Biochemist: The target is a DUF1801 domain-containing protein from Mucilaginibacter.

Target sequence: MQELDLFYLQLEEPNKSSLSTLRQHILAFDSHVTEAWKFNMPFFFYKGNRFCYFKVGRKLGTPYLGFNDGKWIDHPELVFEERSRIKIFMVDPNRELPVETINSILKAAIAIYD

Starting minibinder: DENEIFRRFAAAFEELKRTGSEAAARDFFASVRDRPDLMFDMVEGVAILFGDDDDDDPEEVDRALSEATRIAAEYLREQQ

Computed backbone of the complex, before any changes:
């Protein structure tokens, strides 16, 4: 079984349903978006550029979208917190995905590679 | 298999970060000397993997990243 699929299969609810839904949403956002297992994480690529990944915080178990080139992305919902280059968007797995906000973030993120 | 290569580097980086010993990182970069395209890619990978880990001390991670970058640059200069 591929490590990418195993990542999603091993998640516990509510993270499993939340991140599985968001995975399909990101893949459907643009025809140039692809996925692969990279750096021990599920990465998404736009036109061959790594642009975001999923991670689950170890201390709180909270899932988030990380943006590896975040310092080049200007969006009010993306924050560094204590990071220097990466910006994140925290996912609340107990609520409906904020699709309009996520689409706005994805649009801003992939624009840096056009 | 670049994922297996990255797993080897991640282990070497963890040793560098935890102990300060450069031995494993140097062995890794020597083992990929014929693939200079991978050297900074691997450093970027651990920067993402460990820089985004809320269990790690950010100062230790930053120090280890600087050391790994220096070692990678040494091997890349030997390619000239």
């Amino acid at each position: 079984m591929q490590e990418l699929d195993l990542f999603y299969l091993q998640l516990e609810e509510p993270n499993k349903s939340s991140l599985s839904t968001l995975r399909q949403h990101i893949l459907a956002f643009d025809s140039h978006v692809t996925e692969a297992w990279k750096f021990n994480m599920p990465f998404f690529f736009y036109k061959g550029n790594r642009f975001c990944y999923f991670k689950v915080g170890r201390k709180l178990g909270t899932p988030y979208l990380g943006f590896n080139d975040g310092k080049w992305i200007d969006h009010p919902e993306l924050v560094f917190e204590e990071r220097s280059r990466i910006k994140i968007f925290m996912v609340d797995p107990n609520r409906e995905l904020p699709v309009e906000t996520i689409n706005s973030i994805l649009k801003a993120a992939i624009a840096i590679y056009d | 298999d670049e994922n297996e290569i990255f797993r080897r580097f991640a282990a070497a980086f963890e040793e560098l970060k935890r102990t300060g010993s450069e031995a494993a990182a140097r062995d890794f970069f020597a083992s990929v000397r014929d693939r200079p395209d991978l050297m900074f890619d691997m450093v970027e990978g651990v920067a993402i993997l460990f820089g985004d880990d809320d269990d790690d001390d950010p100062e230790e991670v930053d120090r280890a990243l600087s050391e790994a970058t220096r070692i990678a640059a040494e091997y890349l200069r030997e390619q000239q």

Structural biologist: All the structures and effects here are computational predictions, with none measured.

Biochemist: What does F6K do in the binder's first helix?

Structural biologist: The predicted effect is strongly negative. F6 rests against target F39 and N40, and with lysine no reliable binding pose emerges. That patch probably needs the ring's nonpolar surface.

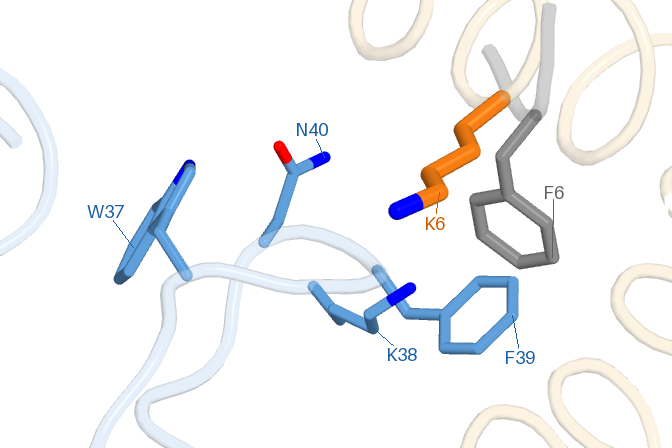
F6K near target W37, K38, F39 and N40, with the old side chain gray, the new one orange and the target's residues blue. In every panel, a dashed line is a polar contact in that particular model; the discussion ignores those that don't recur across predictions.

Biochemist: And R7F, next door?

Structural biologist: It underperforms in silico. A salt bridge to target E3 gives way to packing against target N40, which binder F6 stops touching. The new ring may compete with its neighbour.

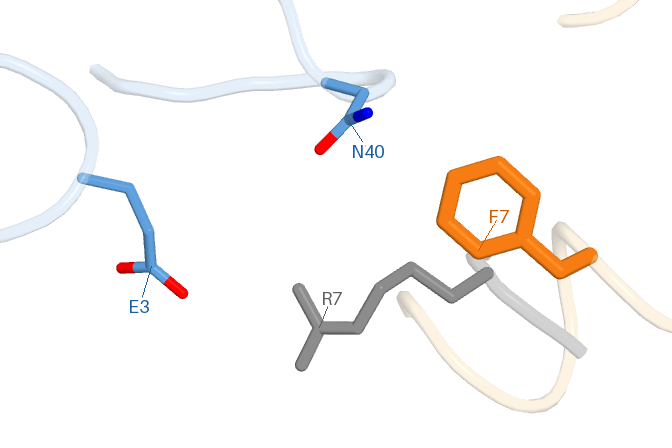
R7F with target E3 and N40.

Biochemist: What about R7D?

Structural biologist: The prediction is essentially unchanged, so R7 stays. Aspartate gives up the salt bridge but hydrogen-bonds to target N40, suggesting that polarity matters here more than charge.

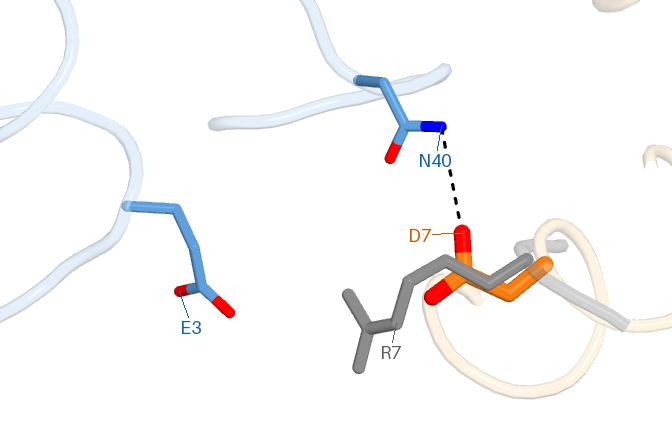
R7D with target E3 and N40.

Biochemist: How does D55Y fare in the binder's loop?

Structural biologist: The modelled interface improves, making this the current lead. Tyrosine loses the salt bridge to target R58 but still lies against it, as aromatic rings often do with arginine. New hydrogen bonds, from binder N3 to the backbone of target W37 and from binder I48's backbone to target K55, may contribute.

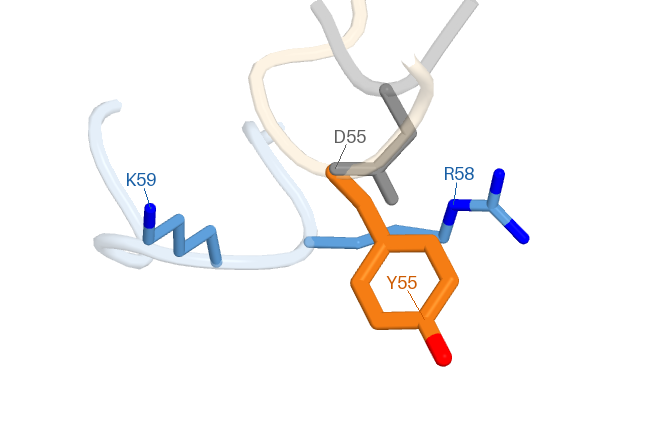
D55Y with target R58 and K59.

Biochemist: What happens with E44R/I48M/G51F?

Structural biologist: It comes out behind in the prediction. Position 44 trades a salt bridge with target R50 for likely repulsion near target R85. Methionine keeps target F39 and F43 and gains I86, but loses M41 and Y53. Binder F51 only grazes target R83, where glycine made a backbone hydrogen bond. Any of these could be responsible.

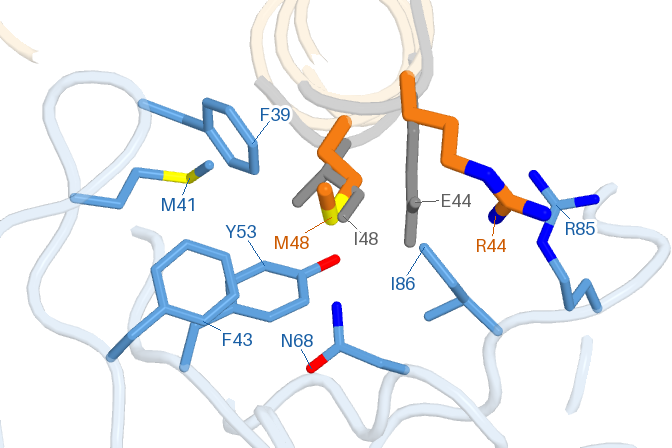
I48M and E44R with target F39, M41, F43, Y53, N68, R85 and I86.

Biochemist: And E2R/D52E/D62P?

Structural biologist: The modelled interface deteriorates sharply, leaving no dependable pose. In the current lead, binder E2 and D62 pair with target K38 and R83, while binder D52 hydrogen-bonds to target Y53. Charge reversal, a longer acid and a proline in the fourth helix could each be disruptive.

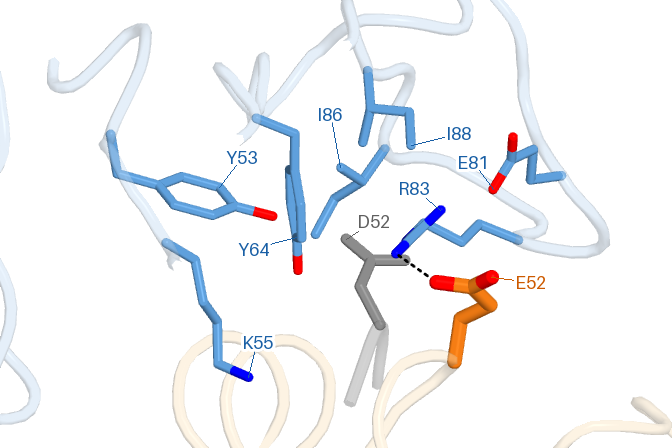
D52E with target Y53, K55, Y64, E81, R83, I86 and I88.

Biochemist: What does this round's A47I/D53G/V61T do?

Structural biologist: The predicted effect is negative. None of the new residues holds a lasting contact. Binder A47 and V61 merely brush target R83, so losing D53's salt bridge to target R58 is a plausible, though unisolated, cause.

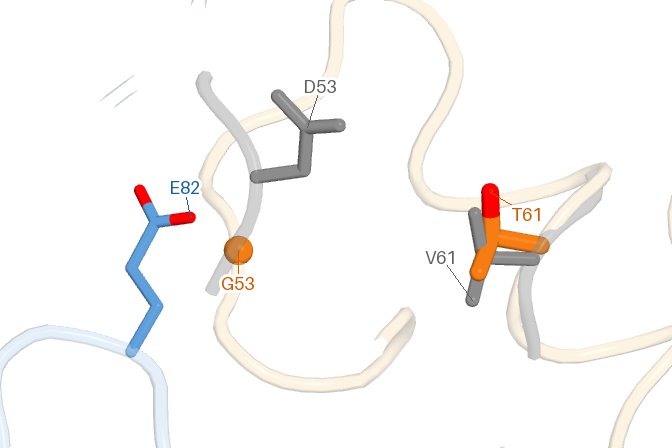
D53G and V61T with target E82, the old binder laid onto the new pose.

Biochemist: How about F50W in the loop?

Structural biologist: It underperforms in silico. Phenylalanine skims target K55 and R58, whereas tryptophan finds no stable partner. Binder D54 also loses its hydrogen bond to the backbone of target L60, so the larger ring may disturb the loop.

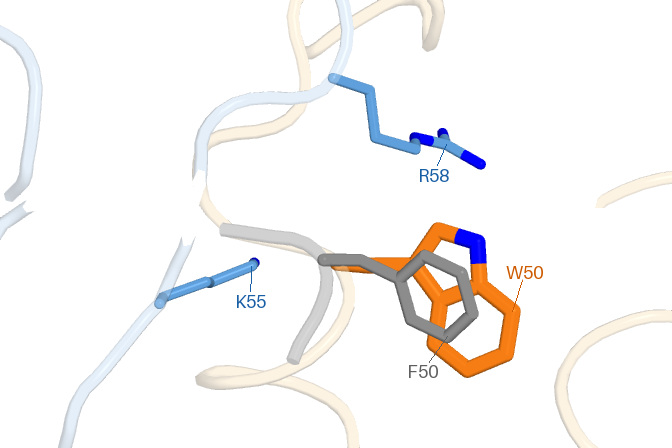
F50W with target K55 and R58.

Biochemist: And I48L alone, in the third helix?

Structural biologist: It comes out ahead in the prediction and becomes the current lead. Leucine keeps target F39, F43 and Y53 and gains N68 and I86, while losing M41 and the backbone bond to K55. Branching farther from the backbone may suit this largely hydrophobic patch. Binder D52 also gains a salt bridge to target K55.

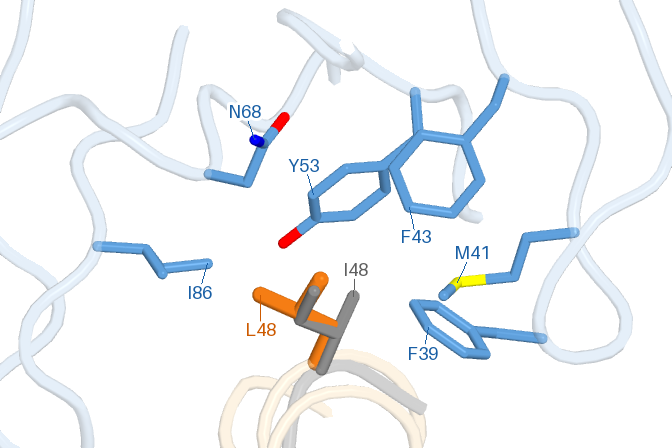
I48L with target F39, M41, F43, Y53, N68 and I86.

Biochemist: What about L49K?

Structural biologist: The modelled interface deteriorates. The backbone hydrogen bond to target K55 survives, but packing against target N40 and M41 disappears without replacement. A positive charge may also be unwelcome on this basic surface.

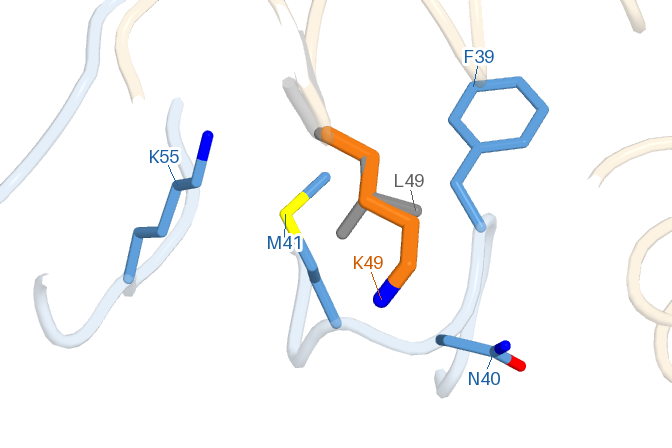
L49K with target F39, N40, M41 and K55.

Biochemist: And D62E?

Structural biologist: The predicted effect is neutral, so D62 stays. A glancing contact with target R83 becomes one with R85, suggesting a peripheral position.

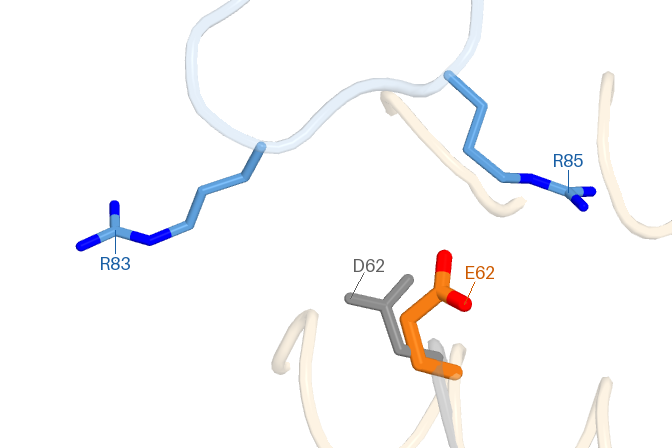
D62E with target R83 and R85.

Biochemist: What comes of L49Q/F50Y/Y55E?

Structural biologist: It outperforms the current lead in silico and replaces it. Glutamine trades packing on target N40 and M41 for a hydrogen bond to the backbone of target F39, and its own backbone switches from target K55 to R58. Binder Y50 lightly touches target R58, R83 and S84, while E55 lies against target K59, a suitable neighbour for an acid. Binder L48 regains target M41 but leaves F39 and F43. No single edit can take the credit.

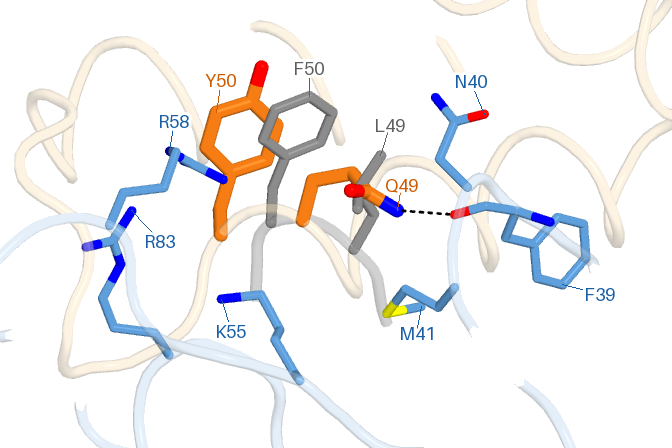
L49Q and F50Y with target F39, N40, M41, K55, R58 and R83.

Biochemist: What does D53G do by itself?

Structural biologist: The predicted effect is negative. In the current lead, D53 nestles along the target's G57 to T62 stretch and hydrogen-bonds to its backbone. Glycine only grazes target R83, so the aspartate appears to anchor the loop.

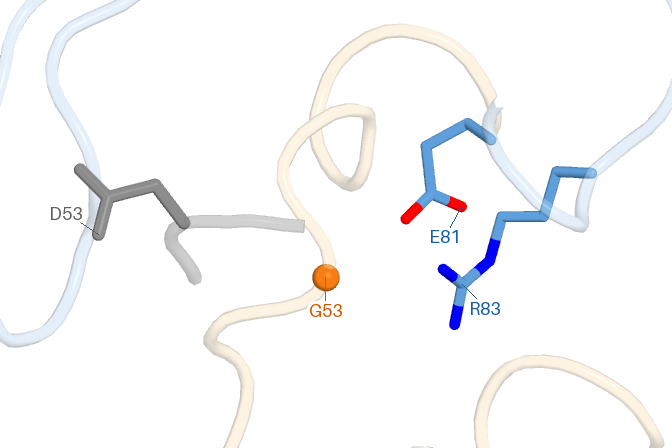
D53G with target E81 and R83, the old binder laid onto the new pose.

Biochemist: And A47S?

Structural biologist: It comes out level in the prediction and is not kept. Alanine's faint contact with target S84 vanishes, apparently at little cost.

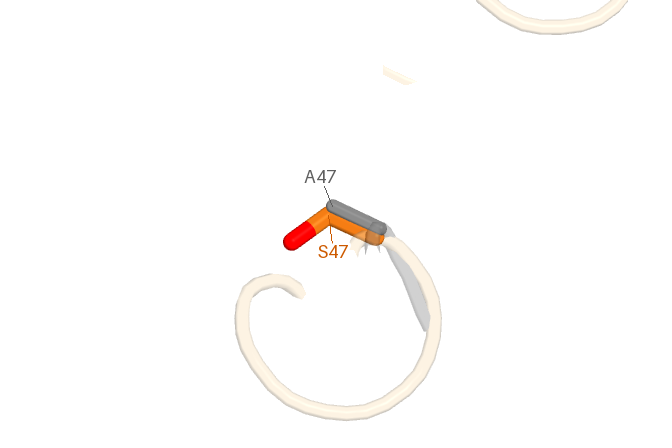
A47S, with no target residue close enough to be drawn.

Biochemist: How does F6Y/D52Y/D53W fare?

Structural biologist: It underperforms in silico. Binder Y6 preserves the packing on target F39 and N40. Y52 lies against target E82 and R83 without aspartate's hydrogen bonds, and W53 moves to target Y64, E81, I88 and M90. Binder D54 loses its salt bridges to target K55 and R58. The new packing seemingly cannot repay the lost polar network.

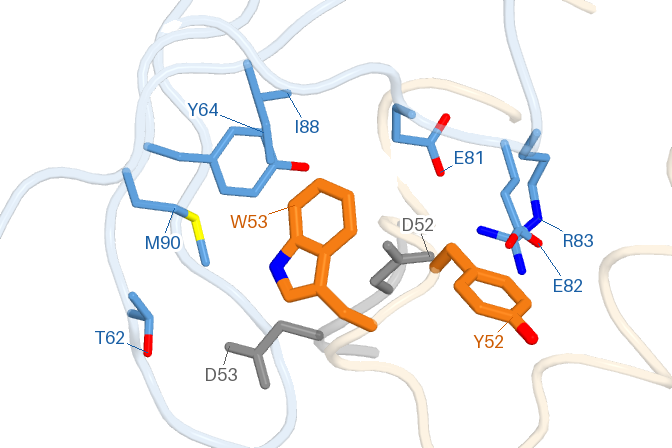
D53W and D52Y with target T62, Y64, E81, E82, R83, I88 and M90.

Biochemist: What about Y50H?

Structural biologist: It comes out behind in the prediction. Binder H50 gains a backbone hydrogen bond to target R83, while binder D52 shifts from target E81 and E82 toward K55 and Y64. These exchanges don't clearly explain the decline.

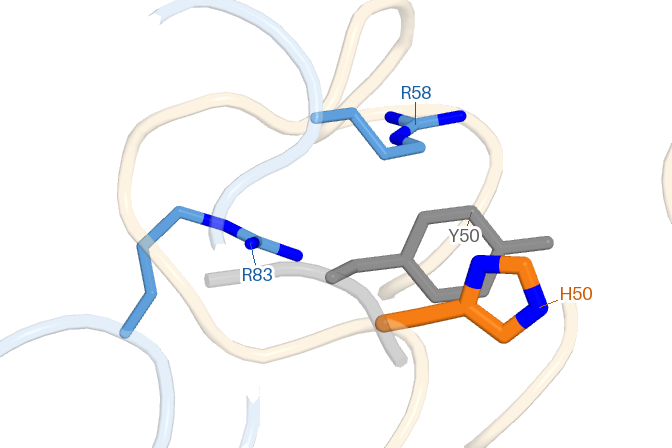
Y50H with target R58 and R83.

Biochemist: And D41A/L48I/P58N?

Structural biologist: The predicted effect is strongly negative, and the binder shifts position. Alanine loses the salt bridge to target R50 and most contact with F39. Isoleucine loses target I86, while asparagine still rests on target R83. Binder Q49's hydrogen bonds to target F39 and R58 also go. The earlier I48L result implicates isoleucine, but may not account for the whole drop.

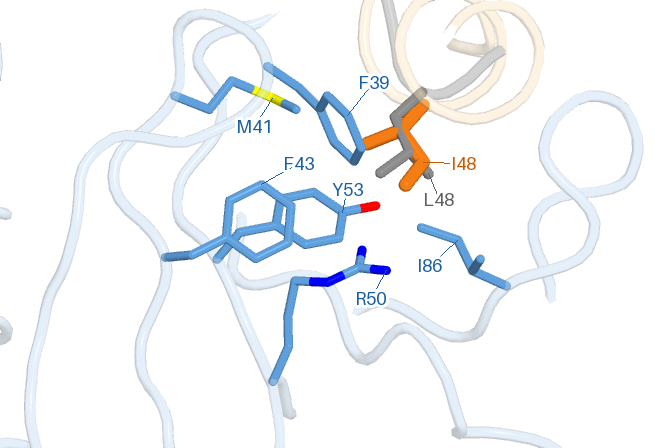
L48I with target F39, M41, F43, R50, Y53 and I86.

Biochemist: Which design is best overall?

Structural biologist: The one carrying I48L/L49Q/F50Y/D55E, which comes out far ahead of the start, with a confidently predicted interface.

Its sequence: DENEIFRRFAAAFEELKRTGSEAAARDFFASVRDRPDLMFDMVEGVALQYGDDDEDDPEEVDRALSEATRIAAEYLREQQ

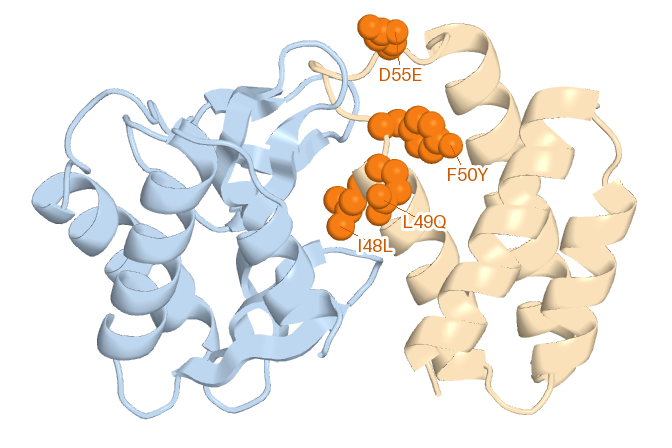
The final complex, with the target pale blue, the binder pale orange and side chains that differ from the start as orange spheres.

Biochemist: So what does this target want from a binder?

Structural biologist: The predictions favor hydrophobic anchors surrounded by acids: binder F6 against target F39 and N40, and binder L48 against target M41, Y53 and I86. Binder E2 pairs with target K38, and binder D41 and E44 with target R50, though these acids are only changed alongside other edits.

The binder's loop does best when rich in aspartate, with D52 and D53 hydrogen-bonding to target backbone and D54 and D56 pairing with target R58. Q49, Y50 and E55 are favored as a set. Binder position 7 accepts arginine or aspartate, and 47 and 62 tolerate conservative edits.

The predictions argue against lysine at binder positions 6 or 49, phenylalanine at 7, tryptophan or histidine at 50, glycine at 53 and, less certainly, bulky aromatics at 52 and 53.